# Reading a Helical Patch: Questions on a Thioredoxin-like Target

## The surface to be covered

The binder covers a patch built mostly from target helices. Small and greasy side chains fill much of it, a few polar groups sit among them, and charged residues lie nearby. The target is a thioredoxin-like domain-containing protein from an unclassified Brevundimonas, and the sequence shown may be one domain of it. The binder is a 64-residue minibinder.

Nothing described here has been made or tested in a laboratory: the structures and the effects on binding are all computed predictions.

Target sequence: MLHSRREIVAGLGAAAVVPDTPRDFGGLAGQSHLRLGRSGPVAARLETSVDFLLIYYGAAWCGPCRIFMPTLKAAYPSLAGGRHRTEVVYVGDDNSHAATLDYASQTGMPWLIAPHAMARRSRFLSRLRGRSLPGMVLLNRNGGIETTSWARPDDSRPYQALERILAKVR

Starting binder sequence: QEEGDRKFVKALEKLIKELEKKIAEYYKTGGKGTKFTEKEIEDMEEQLKFLKRMLKLYKERLKK

Modelled complex:
């Protein structure tokens, strides 16, 4: 099972929690991410109101990622404020946790950040990405892929994917 | 939703201006003395085409 089971405790008052649909973005909704706070990174979770999760794969050492990032930041208010609310999570191929956080801080990432251990060790996140960066995958609540930027493993087309994503989540 | 789109338009306008300035500086110097490679400028030119396309689309959308 890719997610922690969340049981719905019906208004019956029972201590047992009835499992909800195991549809929480391939387990990612049940995991603790990071978000930049005023005094540094803070723990954050994917909000239950989110309809789509946009996984942004990049790295601090990746020149094309650095060029692309301002465009994704520019689009974020429309993604977060769309008819189908979309959250973004940065999944970095960075060399360390400190490298991930420095990059997020330097660029002012407004979205969720996967801790370095999660980025390195998650088989689910690893299975979704291609070999080239930057890349993006839009997930539905079931963890299914709505859109991917990778036409082939070595051919990511982030601008074309972003256009499709913006249209879909309106 | 409309507020998010207005913020996107404002960000697009700012990014377009910044990219145009960088690209213009590159060509003014013939590529010498700038901190950008030819490859990076080509990537910025492709980005600029995308941003202008999005700006046109979202401005039209907001007129409704």
């Amino acid at each position: 099972m890719l997610h922690s089971r969340r049981e719905i405790v019906a208004g019956l008052g029972a201590a047992a929690v009835v499992p909800d649909t195991p549809r929480d973005f391939g387990g990612l909704a049940g995991q603790s991410h990071l978000r930049l706070g005023r005094s540094g990174p803070v723990a954050a979770r994917l909000e239950t109101s989110v309809d789509f999760l946009l996984i942004y794969y990049g790295a601090a050492w990746c020149g094309p990622c650095r060029i692309f990032m301002p465009t994704l930041k520019a689009a974020y208010p429309s993604l977060a404020g769309g008819r189908h609310r979309t959250e973004v999570v940065y999944v970095g191929d960075d060399n360390s946790h400190a490298a991930t956080l420095d990059y997020a801080s330097q660029t002012g990432m407004p979205w969720l950040i996967a801790p370095h251990a999660m980025a390195r060790r998650s088989r689910f996140l690893s299975r979704l990405r291609g070999r080239s960066l930057p890349g993006m995958v839009l997930l539905n609540r079931n963890g299914g892929i709505e859109t991917t930027s990778w036409a082939r493993p070595d051919d990511s087309r982030p601008y074309q994917a972003l256009e499709r994503i913006l249209a879909k989540v309106r | 939703q409309e507020e998010g789109d207005r913020k996107f338009v404002k960000a697009l306008e700012k990014l377009i201006k910044e990219l145009e300035k960088k690209i213009a500086e590159y060509y003014k110097t013939g590529g010498k003395g700038t901190k950008f490679t030819e490859k990076e400028i080509e990537d910025m030119e492709e980005q600029l085409k995308f941003l202008k396309r999005m700006l046109k689309l979202y401005k039209e959308r907001l007129k409704k």

Two binder helices do most of the work. Helix 1 lies against target residues A74, A75, S78 and L166, with P70 and P77 also in contact. Helix 2 meets I67, T71, Y159, L162 and E163. Target R170 lies close to both helices. Each variant below is compared with the working design, which changes only when a variant is predicted to beat it.

## Helix 1 and the loop before it

Binder D5, on helix 1, hydrogen-bonds to target S78 and forms a salt bridge with target R170. Could you give me your best estimate of whether D5->W strengthens, weakens or preserves binding to the target?

Weakens, by this estimate, and by a large margin. The working design stays as it is. W5 still lies against R170, but both polar contacts are gone. The likely reason is that tryptophan has no negative charge to offer the arginine.

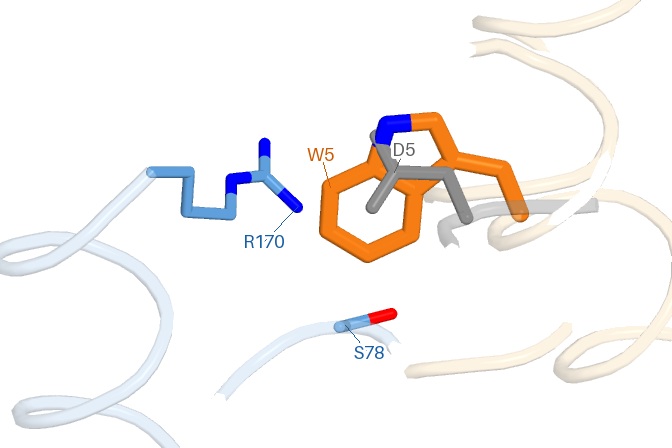
Close-up of D5->W, with the old side chain in gray, the new one in orange, and target residues S78 and R170 in blue. Each close-up shows one of several predicted models, with close polar atoms joined by dashes; the discussion ignores those that don't recur across predictions.

Binder F8 packs against target A74, A75, S78 and L166, and A11, further along helix 1, packs on A74. I only have budget for variants that improve binding. Does F8->V/A11->Q qualify?

It doesn't; predicted binding drops sharply, and the working design is unchanged. V8 keeps only slight contact with A74 and P77, and Q11 only slight contact with A74. Valine is smaller than phenylalanine and has no ring, so it probably fills this surface poorly. The two mutations came together, so the loss can't be divided between them.

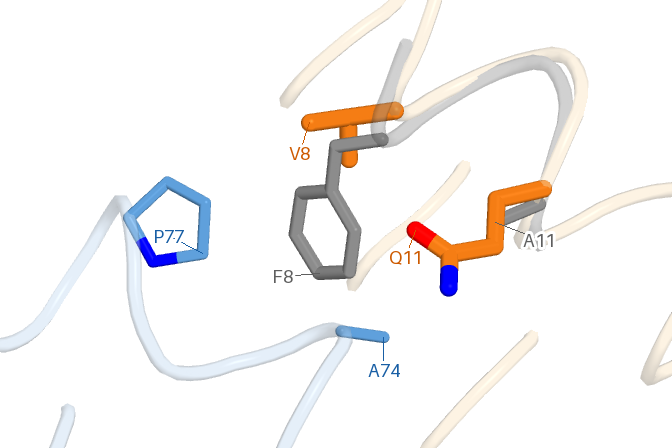
Close-up of F8->V/A11->Q, with the old binder laid onto the new pose and target residues A74 and P77 drawn.

Binder Q1, in the loop before helix 1, shares a backbone-to-backbone hydrogen bond with target G81. Up, down, or flat: predicted binding after Q1->L?

Flat, as far as the prediction can tell, so Q1 stays. L1 gives up the hydrogen bond and rests on target G82 and R83 instead. One plausible reading is that the new contacts make up for the lost one.

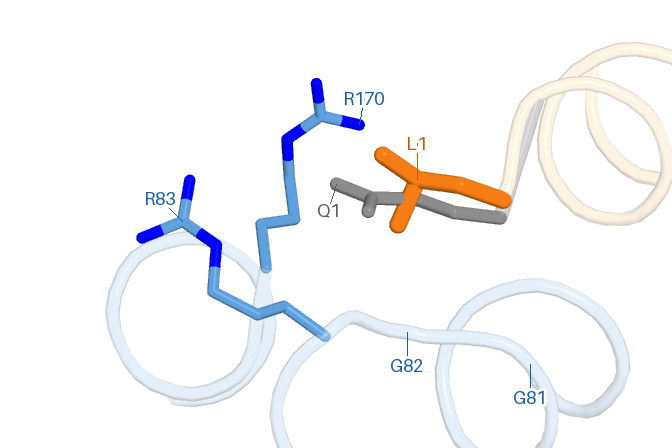
Close-up of Q1->L, with target residues G81, G82, R83 and R170 drawn.

Binder F8 has the packing described above. Q47, on helix 2, hydrogen-bonds to the backbone of target I67 and to T71, and packs on Y159. What is your best estimate for F8->D/Q47->M: is binding strengthened, weakened or preserved?

Weakened, by this estimate, and severely; the working design holds. The model no longer settles on a reliable placement for the binder, so there are no new contacts to read. A likely contributor is aspartate's charge, a poor match for the greasy surface that F8 covers, but the pair doesn't show how much each mutation costs.

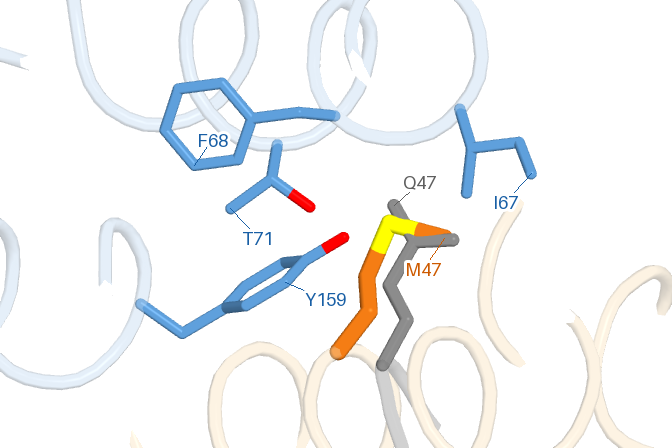
Close-up of Q47->M, with target residues I67, F68, T71 and Y159 drawn.

The same two starting residues, Q1 with its backbone bond to target G81 and F8 with its packing on A74, A75, S78 and L166, now change together. If only improvements are worth paying for, does Q1->S/F8->Y qualify?

It qualifies; predicted binding goes up, and both mutations are carried forward. S1 keeps the backbone bond to G81, and Y8 packs on the same four target residues. Tyrosine keeps the aromatic ring, which probably explains why the packing survives. The contacts don't explain the gain itself: the salt bridge from D5 to R170 is even lost. Nor can the credit be assigned to either mutation.

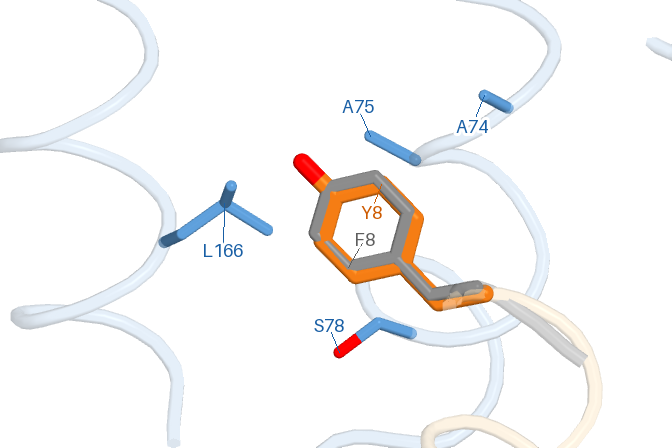
Close-up of F8->Y, with target residues A74, A75, S78 and L166 drawn.

## Helix 2, from I67 to E163

In the working design, binder E46 packs on target Y159, and R53 forms a salt bridge with target E163. Up, down, or flat: predicted binding after E46->K/R53->I?

Down, and far down. The mutations are dropped. Neither K46 nor I53 holds a steady contact with the target. Isoleucine carries no charge to pair with E163, which may account for part of the loss, though the share due to E46->K is unknown.

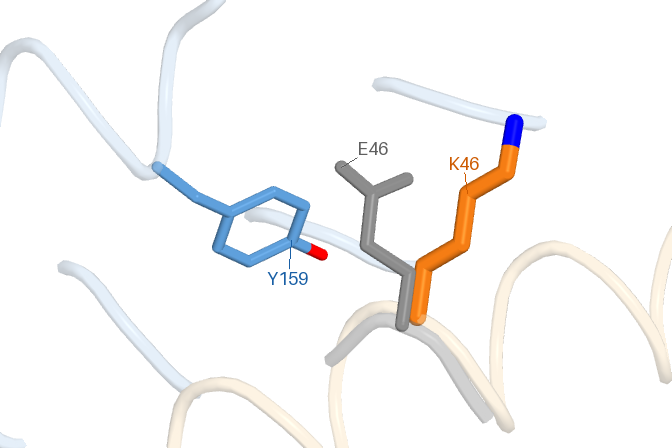
Close-up of E46->K, with target residue Y159 drawn.

Binder Q47 now packs on target I67 as well as Y159, and keeps its hydrogen bonds to T71 and the I67 backbone. M54, further along helix 2, packs on target E163. Would you estimate that Q47->K/M54->I strengthens, weakens or preserves binding?

Weakens, by this estimate, and heavily; Q47 and M54 stay. The binder loses its dependable predicted placement, so no replacement contacts can be described. Lysine's positive charge may be unwelcome where Q47 packs against I67 and Y159, but this pair can't separate that from the effect of M54->I.

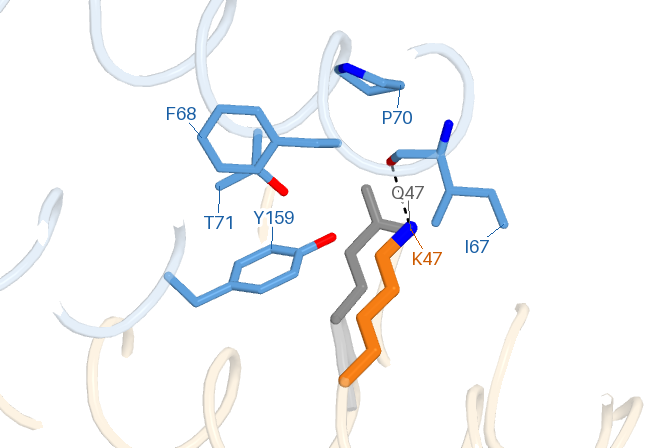
Close-up of Q47->K, with target residues I67, F68, P70, T71 and Y159 drawn.

Binder Y8 packs on target A74, A75, S78 and L166, while D43, on helix 2, packs on target I67. With money only for improvements, would you fund Y8->K/D43->T?

It doesn't qualify; predicted binding falls a long way, and the working design is kept. Again the model offers no trustworthy arrangement of the two proteins. Lysine lacks the aromatic ring that covers this patch, a probable reason for some of the loss. What D43->T contributes stays open.

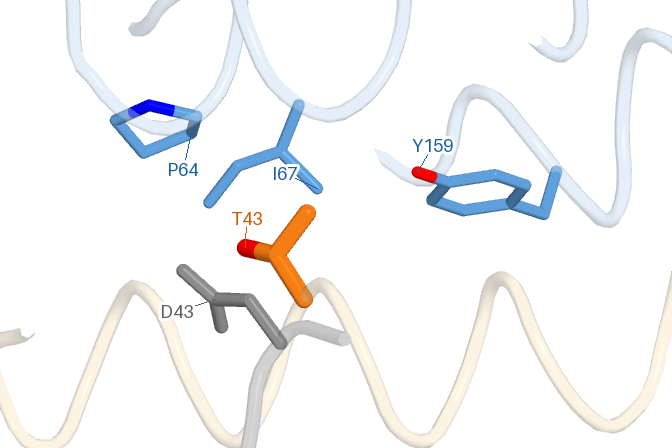
Close-up of D43->T, with target residues P64, I67 and Y159 drawn.

## Around A74

Binder A11, on helix 1, packs on target A74. Up, down, or flat: predicted binding after A11->N?

Up. This single mutation joins the working design, alongside S1 and Y8. N11 still packs on A74, and its side chain now hydrogen-bonds to the A74 backbone. That added polar contact is the likely source of the gain, even though binder L51 loses its packing on target T71.

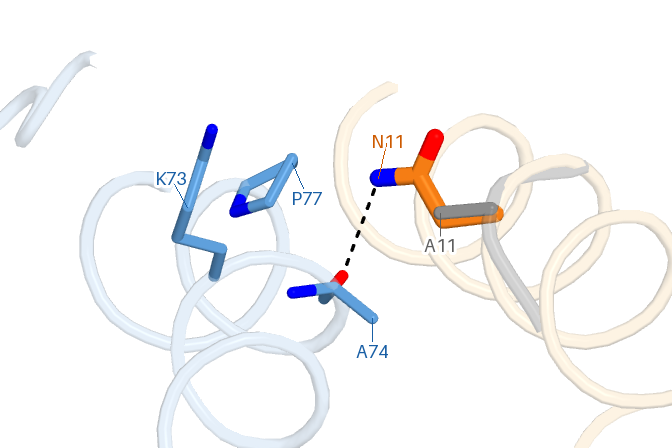
Close-up of A11->N, with target residues K73, A74 and P77 drawn.

Binder N11 now has both that hydrogen bond and its packing on target A74, and M54 packs on target E163. Could you estimate whether N11->M/M54->E strengthens, weakens or preserves binding?

Weakens, by this estimate, and by a wide margin, so N11 and M54 remain. M11 still packs on A74, and E54 gains a salt bridge with target R170. Against that, methionine can't replace asparagine's side-chain hydrogen bond, and the bonds from S1 to G81 and from D5 to S78 also disappear. These losses may outweigh the new salt bridge, but the two mutations aren't separated.

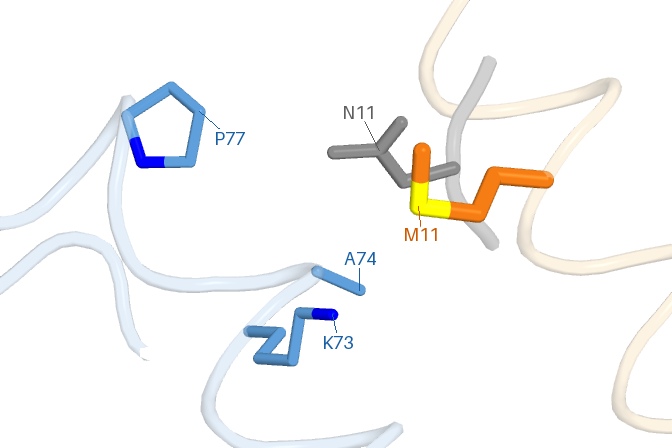
Close-up of N11->M, with target residues K73, A74 and P77 drawn.

Binder N11 holds the A74 backbone, and Q47 bonds to target T71 and the I67 backbone while packing on I67 and Y159. Only improvements are affordable. Does N11->F/Q47->Y make the cut?

It doesn't; the prediction is a steep loss, and the working design stands. No reliable placement emerges, so the contacts can't say what fails. Both new side chains are bulkier, and crowding is a reasonable suspicion, with no way to tell which one matters more.

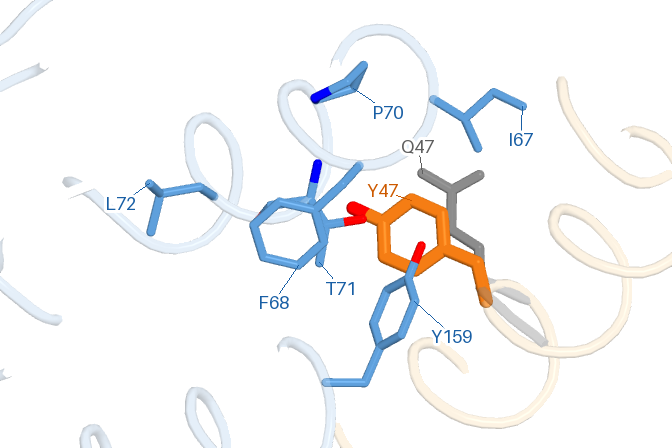
Close-up of Q47->Y, with the variant laid onto the earlier design's pose and target residues I67, F68, P70, T71, L72 and Y159 drawn.

## Along helix 2 and out to the rim

Binder Q47 is now changed alone, starting from the same hydrogen bonds to target T71 and the I67 backbone and the same packing on I67 and Y159. Up, down, or flat: predicted binding after Q47->I?

Down, clearly, though not as drastically as in the paired variants at this position. Q47 stays. I47 still packs on I67 and Y159, but both hydrogen bonds are gone. Isoleucine's side chain can't form them, which is the likeliest reason for the loss.

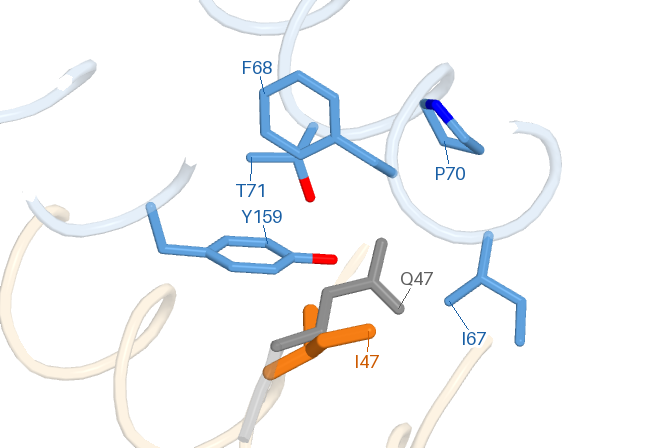
Close-up of Q47->I, with target residues I67, F68, P70, T71 and Y159 drawn.

Binder K7, on helix 1, packs on target P77. What is your best estimate for K7->R: stronger, weaker or preserved binding?

Preserved, by this estimate; K7 is kept. R7 packs on P77 just as lysine does. Both are long and positively charged, so the swap probably changes little that the target can sense.

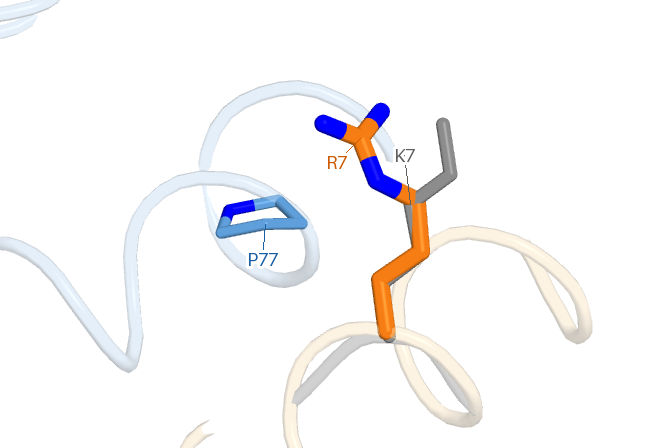
Close-up of K7->R, with target residue P77 drawn.

Binder E42, on helix 2, has no steady contact with the target. Does E42->D qualify for a budget reserved for improvements?

It doesn't; predicted binding is flat, and E42 stays. D42 makes no steady contact either. The charge is the same and the side chain only slightly shorter, so an effect would be surprising.

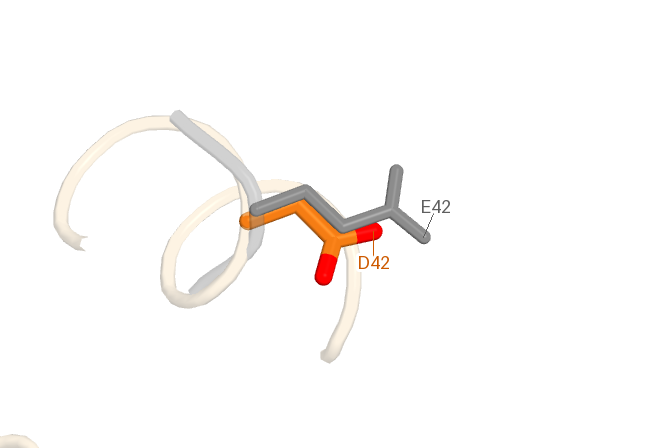
Close-up of E42->D, where no target residue is close enough to be drawn.

Binder E40 packs on target I67. R61, further along helix 2, packs on target R170 despite their like charges. Up, down, or flat: predicted binding after E40->Q/R61->L?

Flat, so neither mutation is adopted. Q40 still packs on I67, and L61 still packs on R170. Removing the like charge might be expected to help, yet the pair shows no net benefit. The preserved packing may be why little changes.

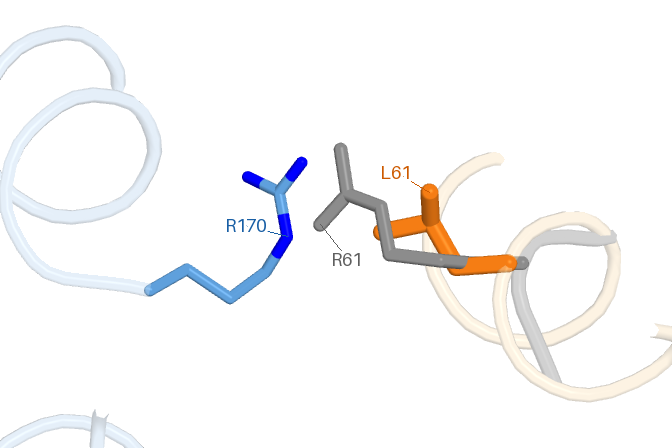
Close-up of R61->L, with target residue R170 drawn.

Binder R53 forms a salt bridge with target E163. Would R53->H, on its own, strengthen, weaken or preserve binding, by your estimate?

Preserve it, by this estimate, and R53 remains. H53 hydrogen-bonds to E163 and packs on it. Histidine is polar enough to keep a favorable contact with the acid, which probably compensates for the salt bridge.

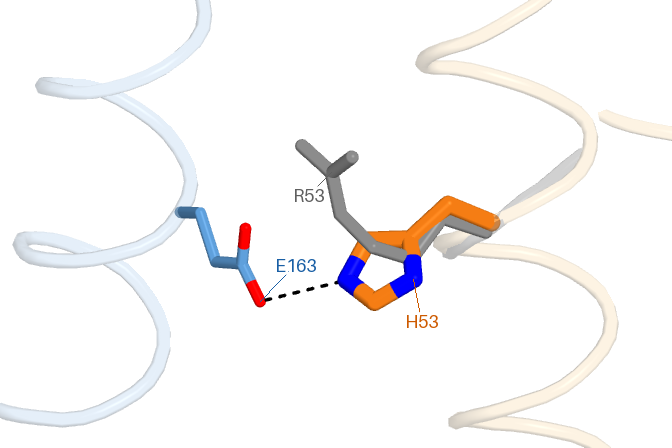
Close-up of R53->H, with target residue E163 drawn.

## The whole interface

The best design overall is the working design with Q1->S, F8->Y and A11->N. Its predicted binding is far stronger than that of the starting binder.

Final binder sequence: SEEGDRKYVKNLEKLIKELEKKIAEYYKTGGKGTKFTEKEIEDMEEQLKFLKRMLKLYKERLKK

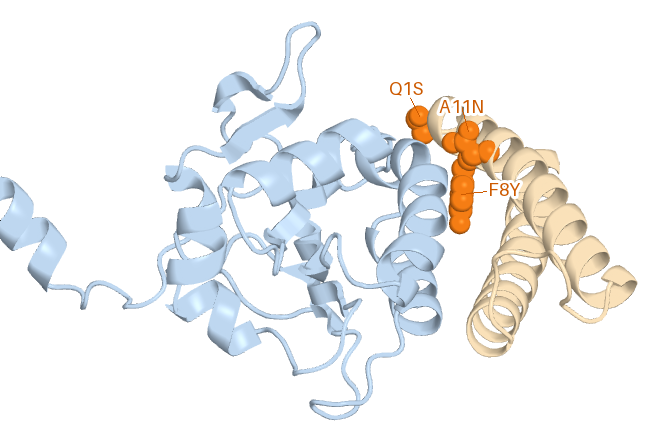
The whole final complex, with the target in pale blue, the binder in pale orange, and the side chains that differ from the start shown as orange spheres.

## What this target wants from a binder

The predictions favor an aromatic side chain at binder position 8, over target A74, A75, S78 and L166. Tyrosine appears in the best design, while valine, aspartate and lysine all appear in variants that fare far worse. Every change there had a partner, so this is a strong hint rather than an isolated result.

Position 11 favors asparagine, which packs on A74 and reaches its backbone; that gain was seen alone. Glutamine, methionine and phenylalanine appear only in losing pairs. Position 47 favors glutamine, which combines packing on I67 and Y159 with hydrogen bonds. Isoleucine alone shows that packing without those bonds is predicted to be weaker.

Position 5 favors aspartate over tryptophan. Its bond to S78 persists in the best design, whereas its salt bridge to R170 does not, so that bridge seems dispensable. At position 53, a side chain that can engage E163 looks sufficient, whether arginine or histidine.

Other positions look more forgiving: leucine is tolerated at 1, arginine at 7 and aspartate at 42, as is the pair of glutamine at 40 and leucine at 61. The evidence on 43, 46 and 54 comes only from losing pairs, so caution is wiser than a rule. Above all, the predictions advise against placing charge at position 8 or giving up the hydrogen bonds at position 47.